# Substitutions in a nanobody designed against a MoaD/ThiS family protein

The target was a MoaD/ThiS family protein from Legionellaceae.

Target sequence: MEVSVSFPGALNHLSNSFIVNDKIYWKELLSDVLKTKYKYLFEDDLPKDYILLYLNGIKIDTLNYIKLTDKDSLNILSAISGG

Starting nanobody: QVQLVETGGGLVQPGGSLRLSCAASGFTVSQYIMGWARQVPGKGLEWVSYITSSGGTDYQSSVKGRFTISRDNAKSTVYLQMNSLKPEDTAVYYCARASRPVAIPKGPGGFAYWGQGTQVTVSS

All structures and effects described here were computed, by predicting each complex and scoring its interface, and none was measured.

## I33->T

With I33->T in CDR1 (numbered sequentially along the chain), the nanobody's predicted affinity decreased. I33 had rested against target I19 and N21, whereas the mutant could not be placed reliably. The smaller, more polar threonine may have covered the nonpolar I19 poorly. The starting design remained the incumbent.

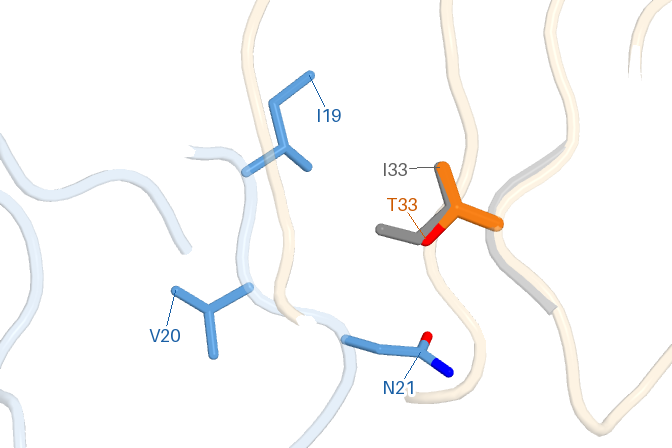
I33->T, overlaid on the earlier pose, with the old side chain gray, the new one orange and target I19, V20 and N21 blue. Each close-up shows one of several predicted models, with close polar atoms joined by dashes; the description keeps to bonds found in a majority of the models.

## V102->T

After V102->T in CDR3, the binder lost predicted affinity relative to the incumbent. V102 had made a backbone-to-backbone hydrogen bond with target N21 and leaned on target D32. The mutant had no dependable pose. Threonine resembles valine in shape, so its added polarity was a plausible cause.

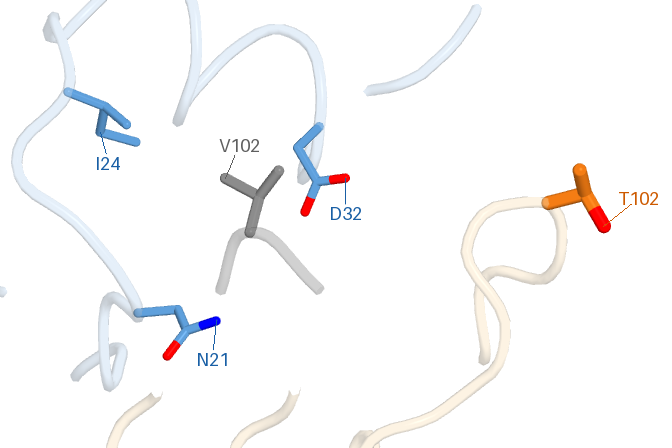
V102->T, overlaid on the earlier pose, with target N21, I24 and D32.

## S54->E, A103->L and K106->P

Introducing S54->E in CDR2 with A103->L and K106->P in CDR3 gave looser modelled binding. S54 had grazed target N21 and D22, and A103 had contacted target V20. K106 had formed a salt bridge with target E2 and a backbone hydrogen bond with target S17.

No convincing complex emerged. Proline lacks both lysine's charge and a backbone NH, making it a likely liability, but its effect was not isolated.

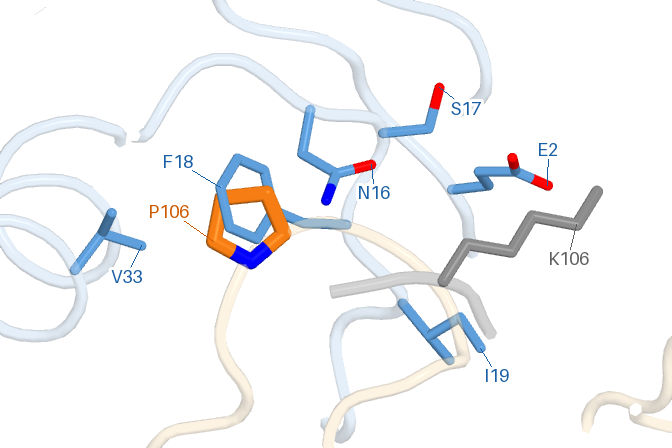
K106->P, overlaid on the earlier pose, with target residues including E2, S17 and I19.

## R100->S, I104->A and K106->R

Predicted affinity increased for the CDR3 mutant carrying R100->S, I104->A and K106->R, and it became the incumbent. R100 had formed a salt bridge with target D32 while lying near the positive target K35. S100 hydrogen-bonded to D32 instead, possibly relieving repulsion.

A104 kept the backbone bond to target I19. R106 preserved the links to target E2 and S17 but lost the packing against I19, and binder T52 gained a hydrogen bond to target D22. This comparison could not apportion the gain.

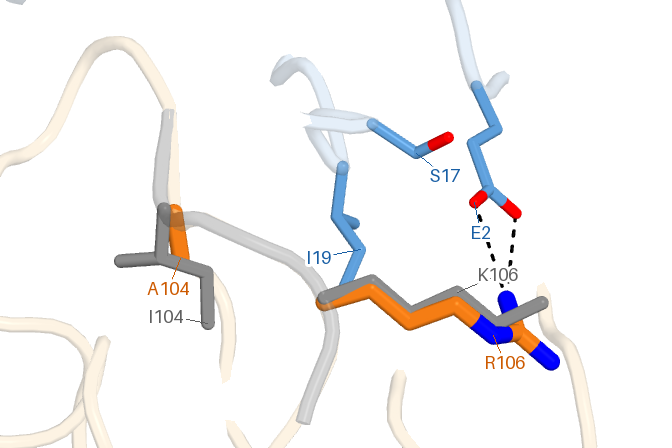
K106->R and I104->A with target E2, S17 and I19.

## D58->L and A104->V

After D58->L in CDR2 and A104->V in CDR3, the binder gained computed affinity over the incumbent, and both substitutions were kept. D58 had lacked a stable contact, and A104 had bound only through its backbone. Both new side chains packed against target I19, suggesting a joint benefit from enclosing this hydrophobic residue. The gain came despite lost hydrogen bonds from binder Q31 to target N21 and from binder T52 to target D22.

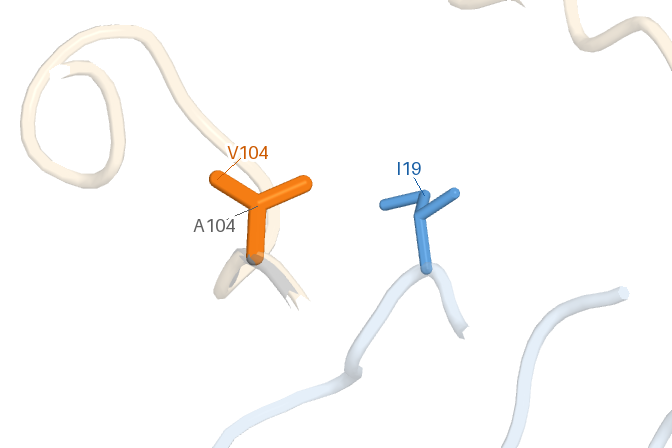
A104->V with target I19.

## S54->G

Introducing S54->G in CDR2 gave tighter predicted binding and a new incumbent. Serine's hydrogen bond to target D22 gave way to one from the glycine backbone. Binder T52 and the backbone of binder S53 also gained bonds to D22. Glycine's conformational freedom may have let the loop settle around the carboxylate.

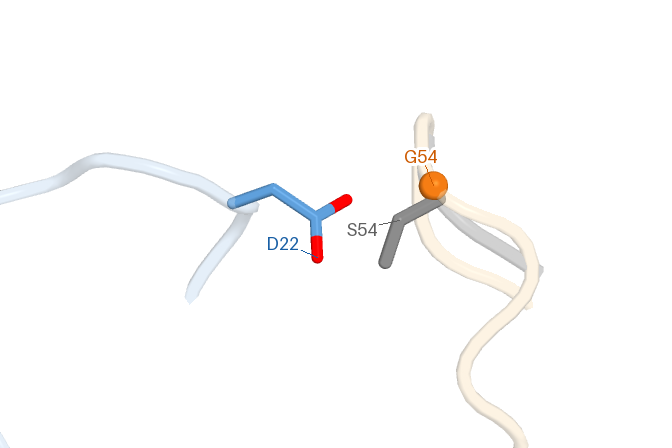
S54->G with target D22.

## A103->I

The A103->I mutant's predicted affinity decreased sharply. In CDR3, alanine had contacted only target V20, while isoleucine also reached target F18, I24, L29 and D32. However, binder I33 lost contact with target N21, and binder T52 and S53 lost their bonds to target D22. The extra bulk probably shifted the binder, adding local contacts at the expense of overall fit.

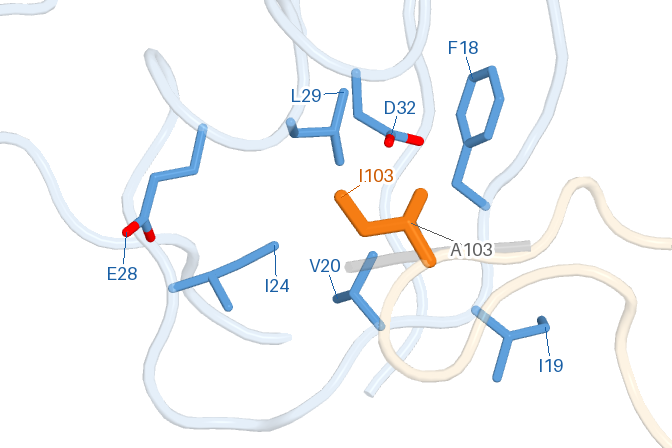
A103->I with target residues including F18, V20, I24, L29 and D32.

## G54->D and R106->G

After G54->D in CDR2 and R106->G in CDR3, the binder showed a large loss in modelled affinity. G54 had bonded to target D22, and R106 had engaged target E2, S17 and I19. The mutant's placement was uncertain. An aspartate could have repelled D22, and glycine could not supply the salt bridge to E2, so either substitution may have contributed.

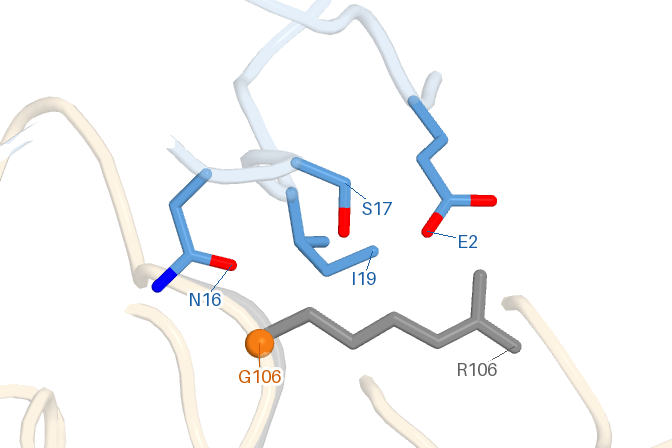
R106->G with target E2, N16, S17 and I19.

## Y32->F

Introducing Y32->F in CDR1 left predicted binding about steady, and the incumbent was retained. Both rings only brushed target N21, although binder R106 lost its packing against target E2. The tyrosine hydroxyl appeared dispensable.

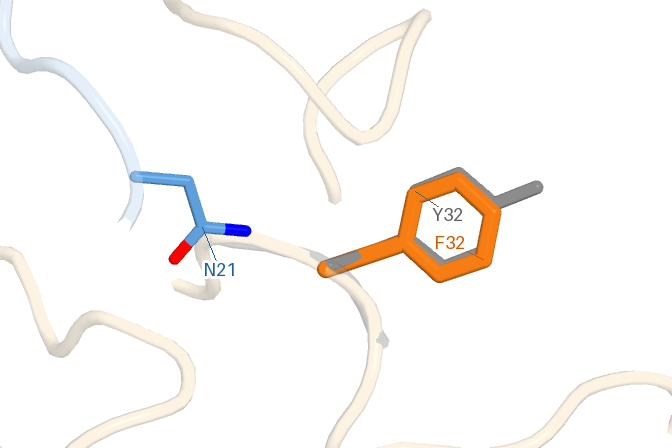
Y32->F with target N21.

## I33->V, T52->S and G54->R

Computed affinity fell steeply for the mutant combining I33->V in CDR1 with T52->S and G54->R in CDR2. I33 had lain against target I19, V20 and N21, while T52 and G54 had bonded to target D22. No reliable pose was obtained. Shortening two side chains and replacing glycine with a bulky residue may have spoiled this patch, but the individual effects were unresolved.

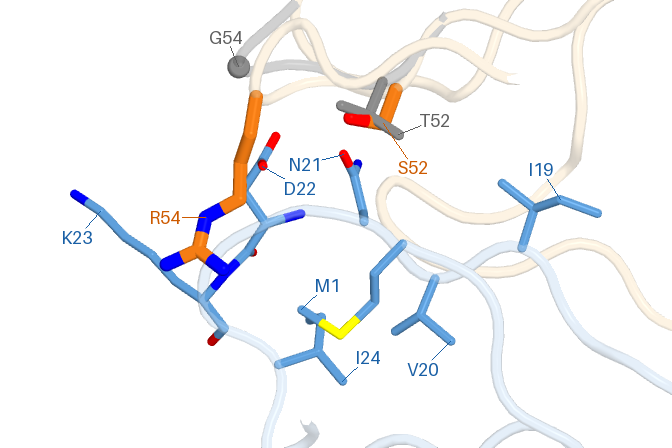
T52->S and G54->R, overlaid on the earlier pose, with target residues including I19, N21 and D22.

## Y32->E

After Y32->E in CDR1, the binder had lower predicted affinity than the incumbent. Tyrosine had only skimmed target N21, and glutamate made no persistent contact. Elsewhere, binder I33 lost contact with target V20, and binder T52 and S53 lost their bonds to target D22. This suggested that the ring helped position other contact residues.

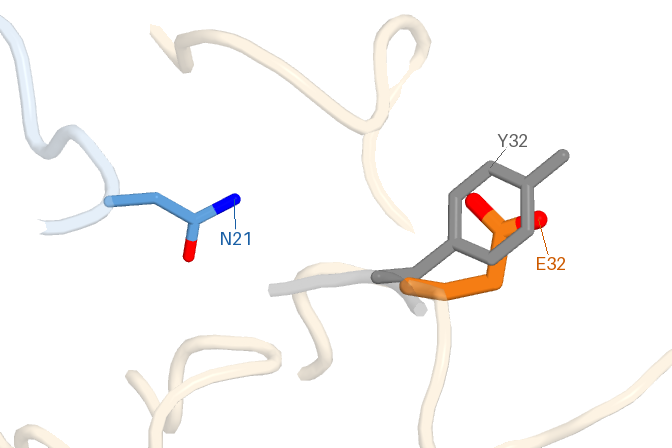
Y32->E with target N21.

## Y32->K

Introducing Y32->K also loosened modelled binding. Lysine found no stable partner, and neighbouring I33 lost its packing against target I19, V20 and N21, although binder T52 gained contact with N21. Since both charges were unfavorable and phenylalanine was tolerated, loss of the aromatic ring was the likeliest explanation.

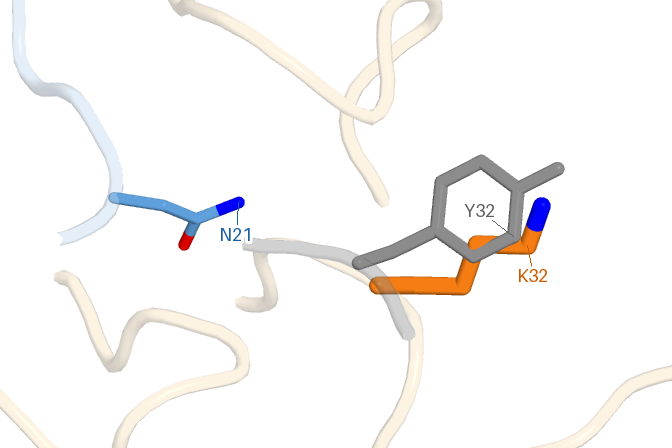
Y32->K with target N21.

## R106->K

The R106->K mutant's predicted affinity increased, and it became the incumbent, restoring the starting residue at this CDR3 position. Both residues packed against target E2, S17 and I19, formed the salt bridge with E2 and bonded to the S17 backbone. The contacts therefore did not explain the preference for lysine.

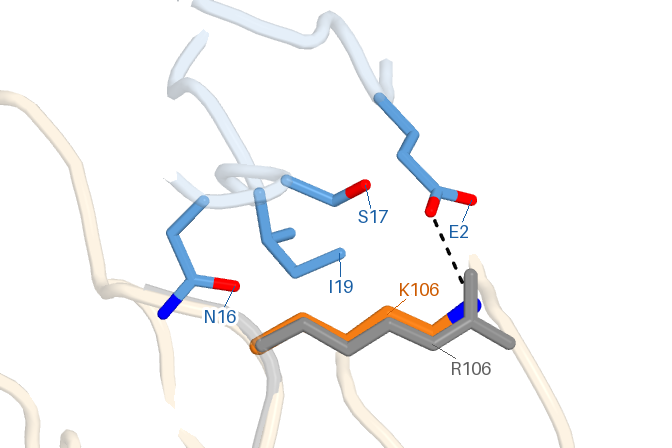
R106->K with target E2, N16, S17 and I19.

## S53->T

After S53->T in CDR2, the binder lost computed affinity. Threonine kept serine's hydrogen bonds to target N21 and added packing there, but binder positions 52, 53 and 54 all lost their bonds to target D22. The backbone bond from binder Q31 to N21, present again in the incumbent, also disappeared. The added methyl group may have crowded a closely fitted loop.

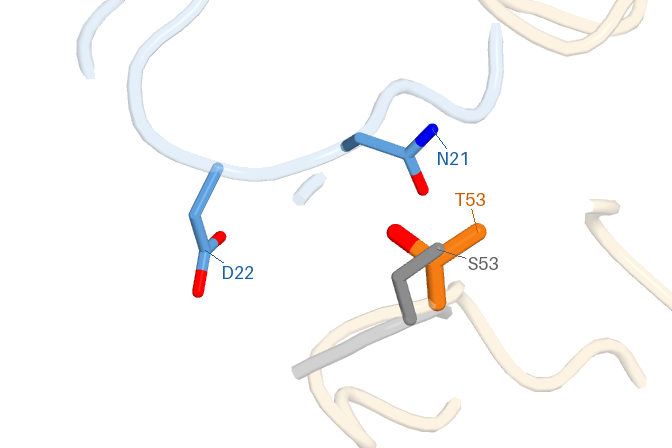
S53->T with target N21 and D22.

## S100->R

Introducing S100->R in CDR3 gave much looser predicted binding. Arginine replaced serine's hydrogen bond to target D32 with packing and a salt bridge, but again lay near target K35. Binder V102 lost contact with target I24, and binder T52 lost its bond to target D22. Repulsion or bulk apparently outweighed the salt bridge, suggesting that R100->S had contributed to the earlier gain.

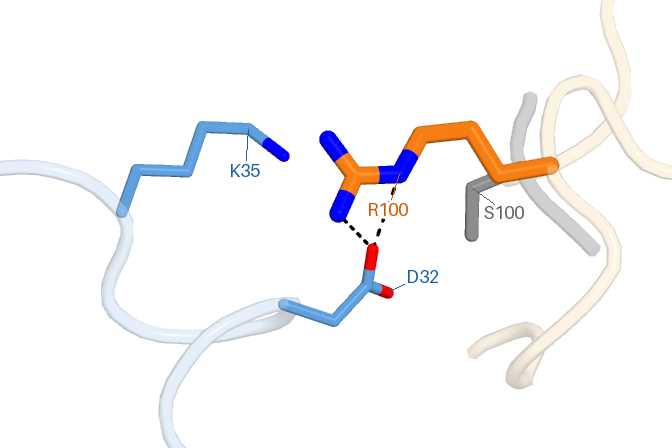
S100->R with target D32 and K35.

## L58->T

The L58->T mutant's predicted affinity was roughly maintained, and the incumbent kept leucine. Either CDR2 residue packed against target I19. Binder P105 and K106 gained contacts with target N16, while binder T52 lost its bond to target D22. Contact with I19 thus did not seem to require a side chain as large as leucine.

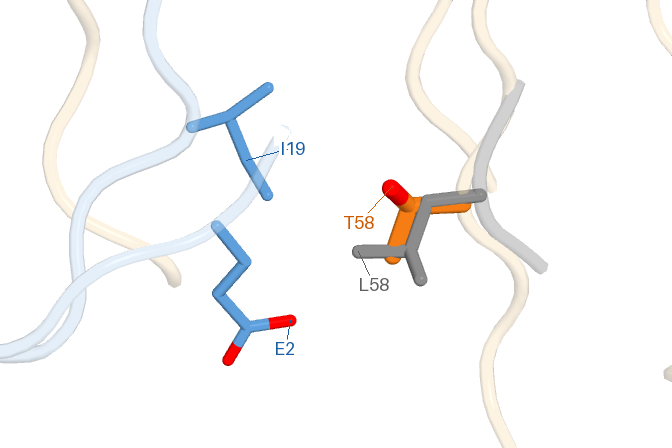
L58->T with target E2 and I19.

## T52->W

After T52->W in CDR2, the binder showed a large loss in predicted affinity. Tryptophan traded the hydrogen bond to target D22 for packing against target I19, V20 and N21. Binder I33 lost contact with I19 and V20, and binder Q31 lost its bond to N21. The large ring probably displaced CDR1, and new CDR3 contacts with target F18 and N16 did not compensate.

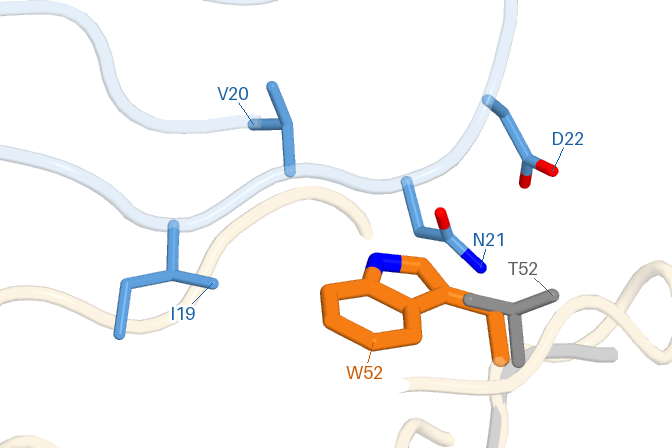
T52->W, with the old binder overlaid on the new pose, beside target I19, V20, N21 and D22.

## Final design and predicted preferences

The best design was the incumbent established by R106->K, which differed from the start by S54->G, D58->L, R100->S and I104->V. Its predicted binding was far better than the start's, and its interface was modelled with moderate confidence.

Final nanobody: QVQLVETGGGLVQPGGSLRLSCAASGFTVSQYIMGWARQVPGKGLEWVSYITSGGGTLYQSSVKGRFTISRDNAKSTVYLQMNSLKPEDTAVYYCARASSPVAVPKGPGGFAYWGQGTQVTVSS

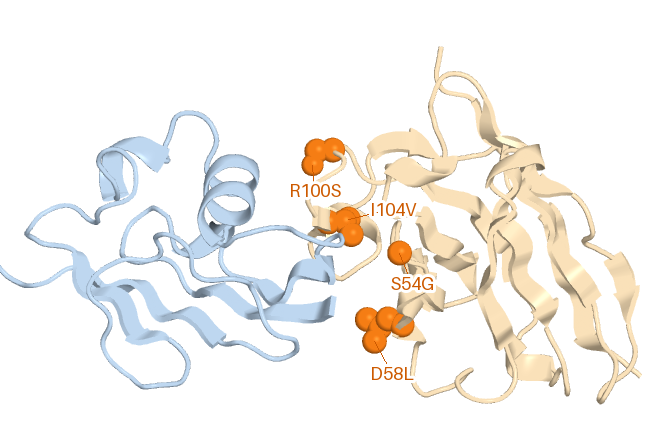
The final complex, with the target pale blue, the binder pale orange and side chains that differ from the start as orange spheres.

The predictions favored a CDR3 whose backbone paired with target N21, I19 and S17 through binder V102, V104 and K106. Along this loop, they preferred a small neutral serine at 100 facing target D32, nonpolar valine at 102, compact alanine at 103 and lysine at 106 opposite target E2. They also favored a largely hydrophobic enclosure of target I19 by binder I33, Y50, L58 and V104, with threonine tolerated at 58 and an aromatic ring retained at binder position 32. Target N21 and D22 were best served by the small hydrogen-bonding residues T52, S53 and G54 of CDR2.

The predictions disfavored threonine at binder positions 33 and 102, a charge at 32, arginine at 100 and added bulk at 52, 53 or 103, even where the larger side chain made more contacts of its own.